# Designing an antibody Fv against PhnA

The target is the PhnA protein from unclassified Deltaproteobacteria, possibly a single domain of it.

Target sequence: MARGLDRHRERLEALSLLGKNLTRRAGAKCELCEGTVGKVAALEIPPLPEEPEIERCALLCESCHRVVDGGRLSPDDLRFLETSAWSDLPVVQVMSVRLLRRLAEDSVHWASSLLDSLYLSPEVEEWLKAK

Starting heavy chain (HC) and light chain (LC), each numbered sequentially: VH: QVQLQQSGAELVKPGASVKLSCKASGYTFTDYAMYWVKQRPGQGLEWIGEILPRRADTNFNEKFKSKATLTVDKSSSTAYMQLSSLTSEDSAVYYCTRMNYRDYWGQGTLVTVSA VL: DIQMTQSPASLSVSVGETVTITCRASENINNKLAWYQQKQGKSPQLLVYAASSLMDGVPSRFSGSGSGTQYSLKINSLQSEDFGSYYCQHYSITSLTFGGGTKLEIK

Folding the sequences together gives this model.
Amino acid sequence: MARGLDRHRERLEALSLLGKNLTRRAGAKCELCEGTVGKVAALEIPPLPEEPEIERCALLCESCHRVVDGGRLSPDDLRFLETSAWSDLPVVQVMSVRLLRRLAEDSVHWASSLLDSLYLSPEVEEWLKAK
Amino acid sequence: QVQLQQSGAELVKPGASVKLSCKASGYTFTDYAMYWVKQRPGQGLEWIGEILPRRADTNFNEKFKSKATLTVDKSSSTAYMQLSSLTSEDSAVYYCTRMNYRDYWGQGTLVTVSA
Amino acid sequence: DIQMTQSPASLSVSVGETVTITCRASENINNKLAWYQQKQGKSPQLLVYAASSLMDGVPSRFSGSGSGTQYSLKINSLQSEDFGSYYCQHYSITSLTFGGGTKLEIK
């Protein structure tokens, strides 16, 4: 009875604290495009762990949130991937590689070239293999 | 390789509803938005709306917000558009399209609204 | 709302001629403009994105240009396979707006 509510409250508190810690890590900017215009919000990047982990979350602006979720890609608006794909944060590199692969699948040549030059740590490679 | 196969032509009466389908193959369905476009005979193209399949988030042209409902079935990689309260203005070819860098378009579905 | 005004509505031209189609936006669209070709009975095909970037496989006789509110598609040395309808499209994160179209007919 009370334990179920305590666990639920713990999860909500963890998610709330995660959002505060993400904002601090991100300097209140979108972690993909580094934009400061508009609202930013936390997004968990699949595959989701059983418990929320800051390492699996990113702070994103609305437009980056949409493209990460499968929204239309405009190659001319995504040149920031040339920077974000080299991020030391695994979650940022994972998002960047997934977007670059979608561009490359549609024959966007600069995306293919960037993918060919990237070094992926074992952690990022395992993340990308997991769906 | 990417293919969007749309359902067949519909002949419907005013006031009815119709549900059109668009089956996707050759790509990971949940990674790409699906768009719907209207084209009346001899006229131009109009964007209706889009759906992001992973979370079923939608975004609409305001003109169509009360006319069209967009859904997906992720297990069959199929997008649907339901058109409600049909009038003669709804008689058109309707396309589904995956717009990323390269566009892939379905063959179109003709809807004819006739008394 | 951004409005796209495309002209001319139709053209009757001969093979070998040079054609220019224009598109005007109601406000600056920052080169977020595509050009589509639609042959009769077929679905549209993307020719140009970002105002001037040609899709792979599109013949070099096609070119897009413009900035701000004024954009153009030019077809040099028109070929028989180029007849059909052409549409400009403004695209944004959340919306798409097509121009009214230009029907290109053989004279």

All structures and effects on binding here are computed from a model of the interface, and none is measured.

## CDR-L2 and the heavy-chain loops

Introduce A to L at LC position 50 and what you get is no predicted shift in binding. LC A50, in CDR-L2, only grazes target D76, while the longer leucine packs against it. A hydrocarbon side chain has little to offer a charged carboxylate, which may be why the closer contact earns nothing. The starting design remains the best so far.

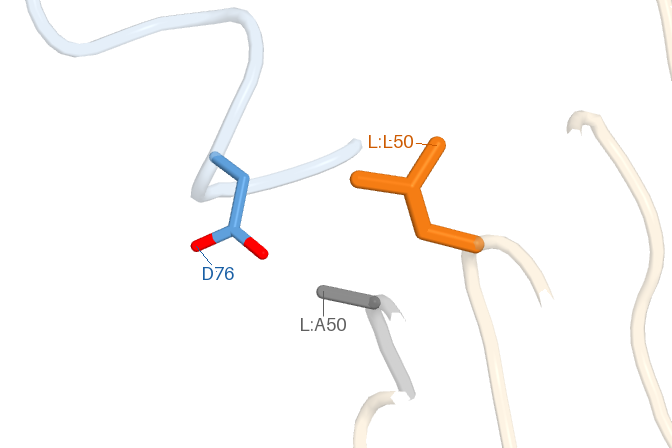
A to L at LC position 50 beside target D76, with the old side chain in gray, the new one in orange and target residues in blue. In every panel, a dashed line is a polar contact in that particular model; the text counts only contacts that most of the models share.

With Y to Q at HC position 101 in place, predicted binding falls. HC Y101, in CDR-H3, lies against target P75, D106 and V108 and hydrogen bonds to D106 through its backbone. Glutamine keeps all of this and adds a hydrogen bond to the target L73 backbone. Next door, HC R102 trades its backbone-mediated bonds with target D106 for a bond to target S107. An aromatic ring probably covers the nonpolar proline and valine better than an amide does, so the tyrosine stays.

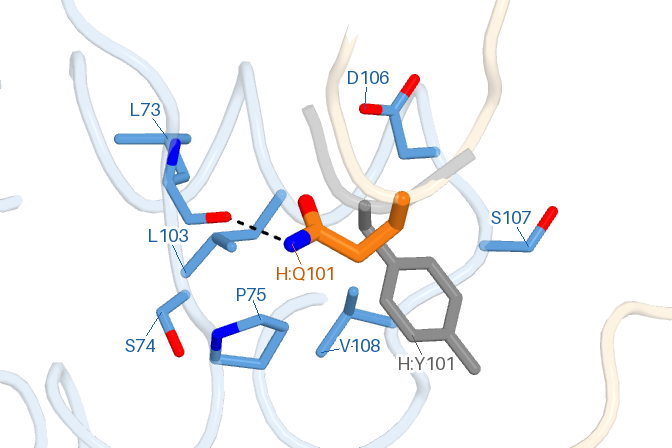
Y to Q at HC position 101, with target L73, P75, D106, S107 and V108.

The likely effect of Y to F at HC position 32 is that binding gets neither stronger nor weaker. HC Y32, in CDR-H1, rests on target R102 and hydrogen bonds to target E105. Phenylalanine lacks the hydroxyl and simply packs against both, while HC D31 gains packing on target R102. The hydroxyl's bond appears dispensable, and the variant is set aside.

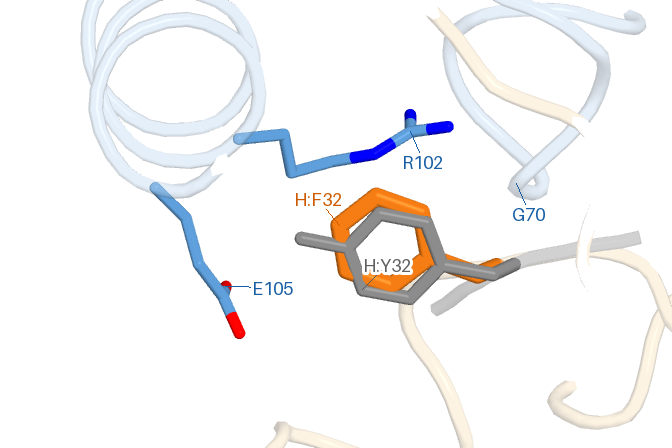
Y to F at HC position 32, with target G70, R102 and E105.

Introduce R to K at HC position 55 and the model shows no real change in binding. HC R55, in CDR-H2, forms a salt bridge with target D69, whereas lysine only brushes target L43 and D69. Losing the bridge costs surprisingly little, perhaps because a flexible positive side chain still sits near the acid. Arginine is retained.

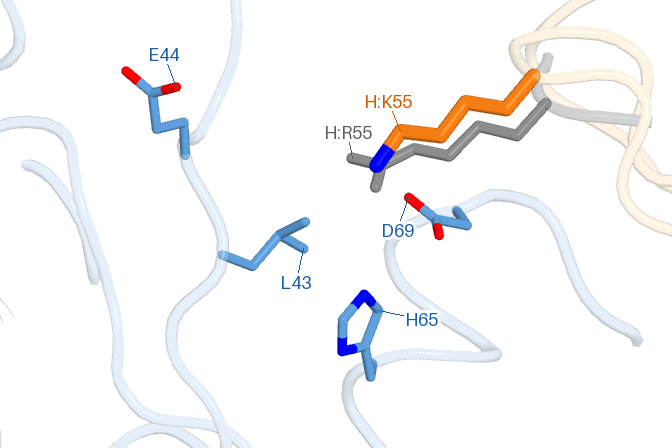
R to K at HC position 55, with target L43, E44, H65 and D69.

## The loops facing target R102, E105 and D106

With Y to N at HC position 32 in place, predicted binding rises. Asparagine gives up the tyrosine's hydrogen bond to target E105, but it still packs on target R102 and now hydrogen bonds to it as well. HC T28 takes over bonding to E105, HC D31 packs on target R102, and HC R54 comes near the like-charged target R98.

Since phenylalanine makes no difference here, the gain plausibly comes from a small amide that can accept a hydrogen bond from arginine and leave room for neighbors to close in. This variant becomes the best design so far.

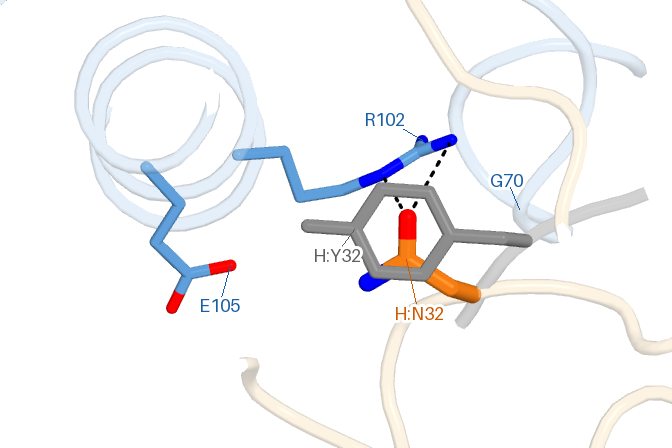
Y to N at HC position 32, with target G70, R102 and E105.

The likely effect of Y to E at HC position 101 is that binding gets much weaker. Glutamate retains the tyrosine's contacts with target P75, D106 and V108, including the backbone hydrogen bond. Its neighbor HC N100, however, loses its hydrogen bonds to target R102 and D106 and picks up a bond to the target L73 backbone. The drop is larger than with the similarly shaped glutamine, which suggests that a negative charge beside D106 adds to the cost of losing the ring. The mutation is dropped.

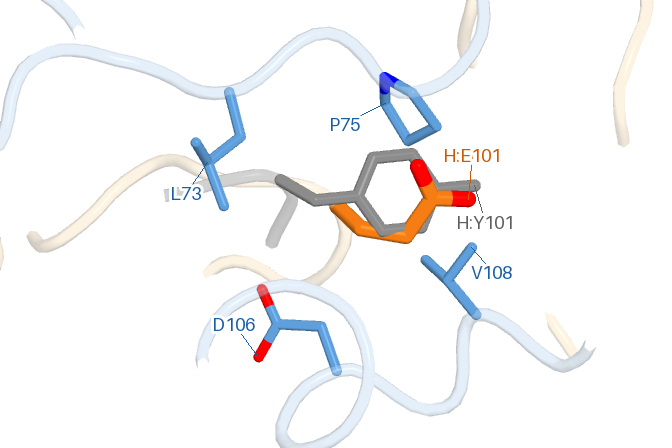
Y to E at HC position 101, with target L73, P75, D106 and V108.

Introduce Y to E at HC position 27 and what you get is a steep decline in predicted binding. HC Y27, in CDR-H1, has only glancing contact with target E105, but glutamate puts a like charge close to it. HC N100 also loses its hydrogen bond to the target R102 backbone and its hold on target D106. Repulsion is a plausible cause, though removing the ring may also unsettle the loop. The tyrosine is kept.

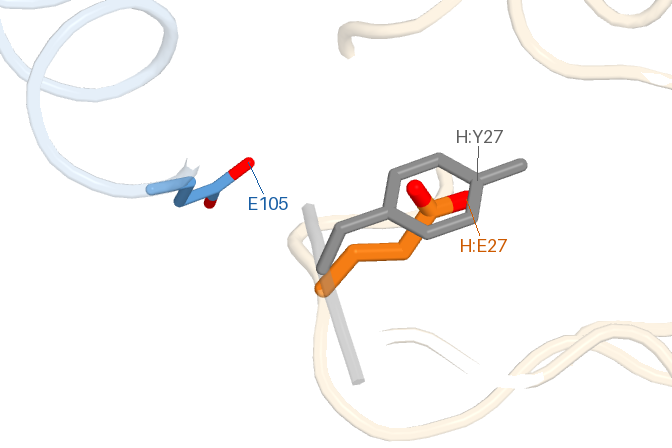
Y to E at HC position 27, with target E105.

## CDR-H2 and CDR-L3 around target R66 and D69

With L to I at HC position 52 in place, modelled binding rises. Both leucine and isoleucine pack on target D69 from CDR-H2, so the contacts do not explain the gain. Isoleucine branches closer to the backbone and might steady the loop or fit more snugly. The mutation joins HC N32 in the best design so far.

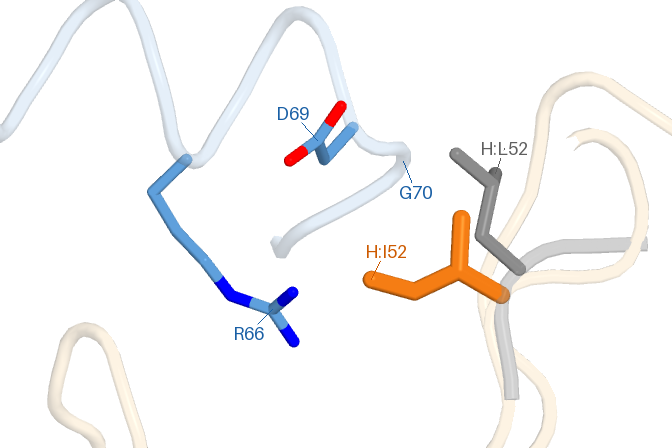
L to I at HC position 52, with target R66, D69 and G70.

The likely effect of R to Y at HC position 55 is that binding gets weaker. In the best design so far, HC R55 bridges to target D69, hydrogen bonds to the target E44 backbone and packs on target P46. Tyrosine preserves only the P46 contact. Lysine was tolerated in the starting design without a salt bridge, so positive charge or flexibility may matter more than that particular bond. Arginine stays.

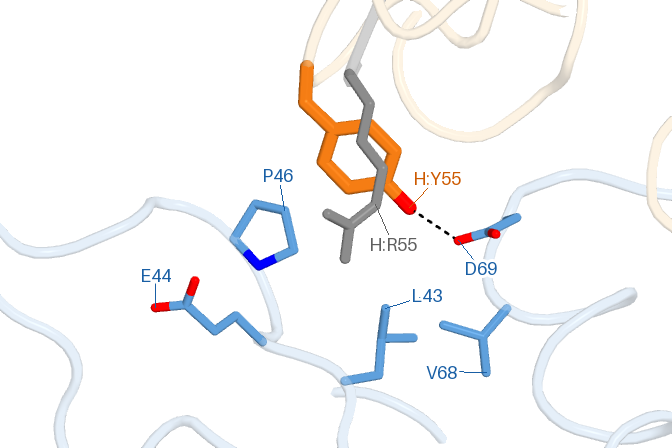
R to Y at HC position 55, with target L43, E44, P46, V68 and D69.

Introduce I to V at LC position 93 and predicted binding comes out about the same. LC I93, in CDR-L3, packs on target E62 and R66 and hydrogen bonds to R66 through its backbone. The shorter valine no longer reaches E62 but keeps its interactions with R66, suggesting that the E62 contact contributes little. The variant is not carried forward.

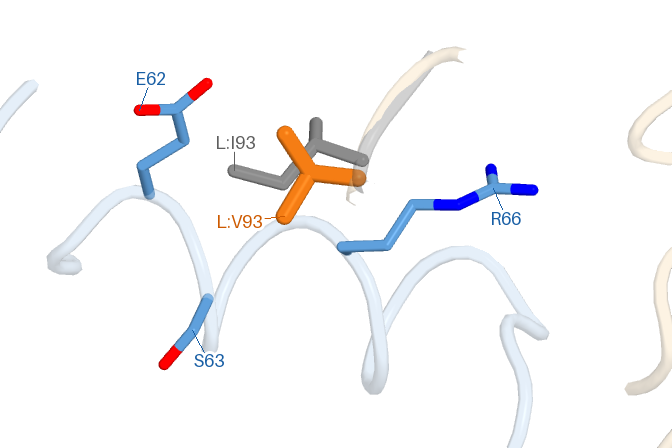
I to V at LC position 93, with target E62, S63 and R66.

## CDR-H3 and neighboring CDR-H1

With N to S at HC position 100 in place, predicted binding rises. In the best design so far, this CDR-H3 asparagine merely packs on target L73, without the hydrogen bonds it makes in earlier models. Serine forms a backbone-to-backbone hydrogen bond with L73 and also bonds to target R102. Its small size probably lets the main chains approach while still offering a polar partner to the arginine. HC S100 joins N32 and I52 in the new best design so far.

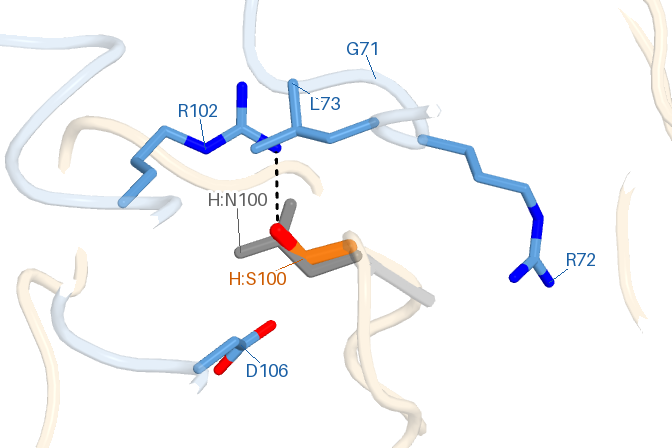
N to S at HC position 100, with target G71, R72, L73, R102 and D106.

The likely effect of Y to F at HC position 27 is that binding gets neither stronger nor weaker. Each ring just skims target E105, and the variant adds packing between HC A33 and target G70. Set against the glutamate result, this suggests that the hydroxyl is unimportant and that an uncharged ring suits the position. The best design so far is unchanged.

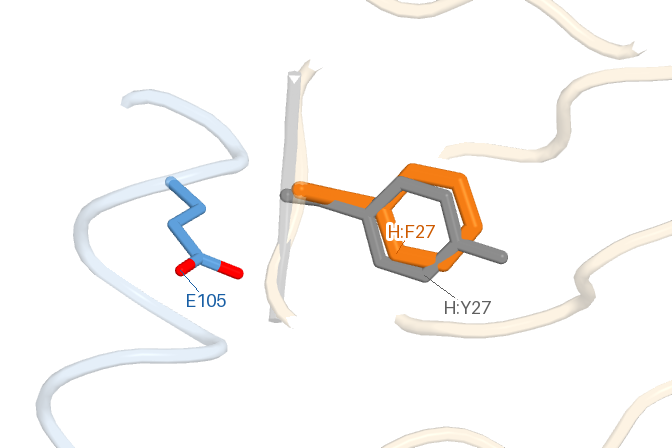
Y to F at HC position 27, with target E105.

Introduce Y to D at HC position 101 and what you get is a large decline in computed binding. Aspartate packs on target L73, P75 and D106, but loses the tyrosine's contact with V108 and its backbone bond to D106, and it sets its own negative charge beside D106. HC S100 also loses its backbone bond to L73. New packing of HC A33 on target G70 and a backbone bond from HC M99 to target R72 do not compensate. As with glutamate, ring loss and repulsion probably combine, and the mutation is discarded.

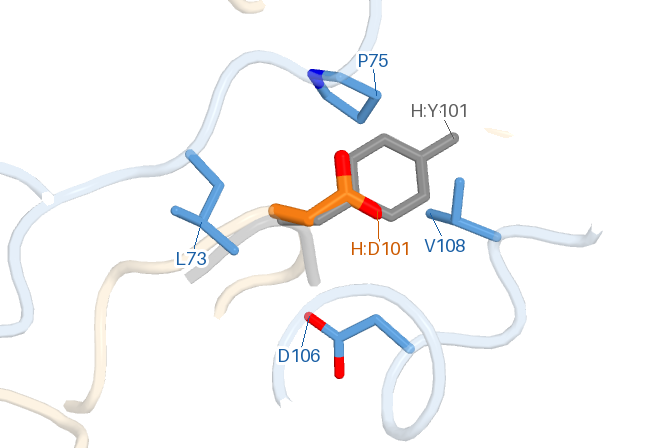
Y to D at HC position 101, with target L73, P75, D106 and V108.

With S to R at HC position 100 in place, predicted binding falls sharply. Arginine forms salt bridges with target E105 and D106, packs on L73, R102 and D106, and bonds to the target R102 backbone. It also loses the serine's backbone bond with L73 and brings positive charge close to target R102.

The whole pose shifts: HC T28 lets go of target E105 and HC D31 leaves target R98, while HC R54 bridges to target D69 and the acidic HC D57 approaches it. The site seems too tight for arginine, whatever salt bridges it offers, so serine is retained.

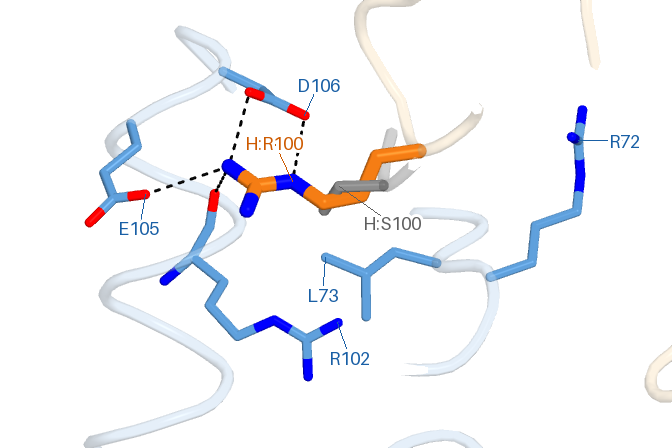
S to R at HC position 100, with target R72, L73, R102, E105 and D106.

## What the predictions favor against PhnA

The best design overall carries Y to N at HC position 32, L to I at HC position 52 and N to S at HC position 100. It is predicted to bind far better than the starting design, and its interface is modelled with confidence.

Final sequences: VH: QVQLQQSGAELVKPGASVKLSCKASGYTFTDNAMYWVKQRPGQGLEWIGEIIPRRADTNFNEKFKSKATLTVDKSSSTAYMQLSSLTSEDSAVYYCTRMSYRDYWGQGTLVTVSA VL: DIQMTQSPASLSVSVGETVTITCRASENINNKLAWYQQKQGKSPQLLVYAASSLMDGVPSRFSGSGSGTQYSLKINSLQSEDFGSYYCQHYSITSLTFGGGTKLEIK

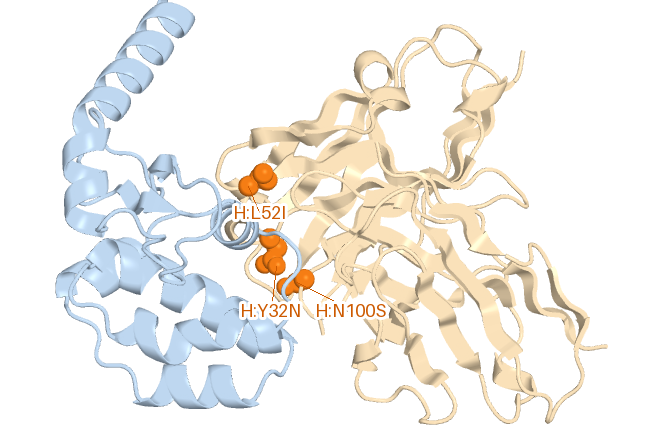
The final complex, with the target in pale blue, the binder in pale orange and the side chains that differ from the start as orange spheres.

The predictions favor small polar side chains facing target R102, namely asparagine at HC 32 and serine at HC 100, whose backbone also pairs with target L73. They favor tyrosine at HC 101 over target P75 and V108, and an uncharged ring at HC 27. Beside target D69, they prefer isoleucine at HC 52 and a flexible positive residue at HC 55. LC 50 and LC 93 tolerate the aliphatic swaps tried.

The modelled interface also rests on contacts that no variant tests directly. Salt bridges join HC E50 to target R66, HC R98 to target D106 and HC D103 to target R72, while HC T28 hydrogen bonds to target E105 and LC Y91 packs on target R72.

The predictions argue against acidic residues at HC 27 and HC 101, next to target E105 and D106. They also disfavor glutamine at HC 101, tyrosine at HC 55 and a bulky positive side chain at HC 100.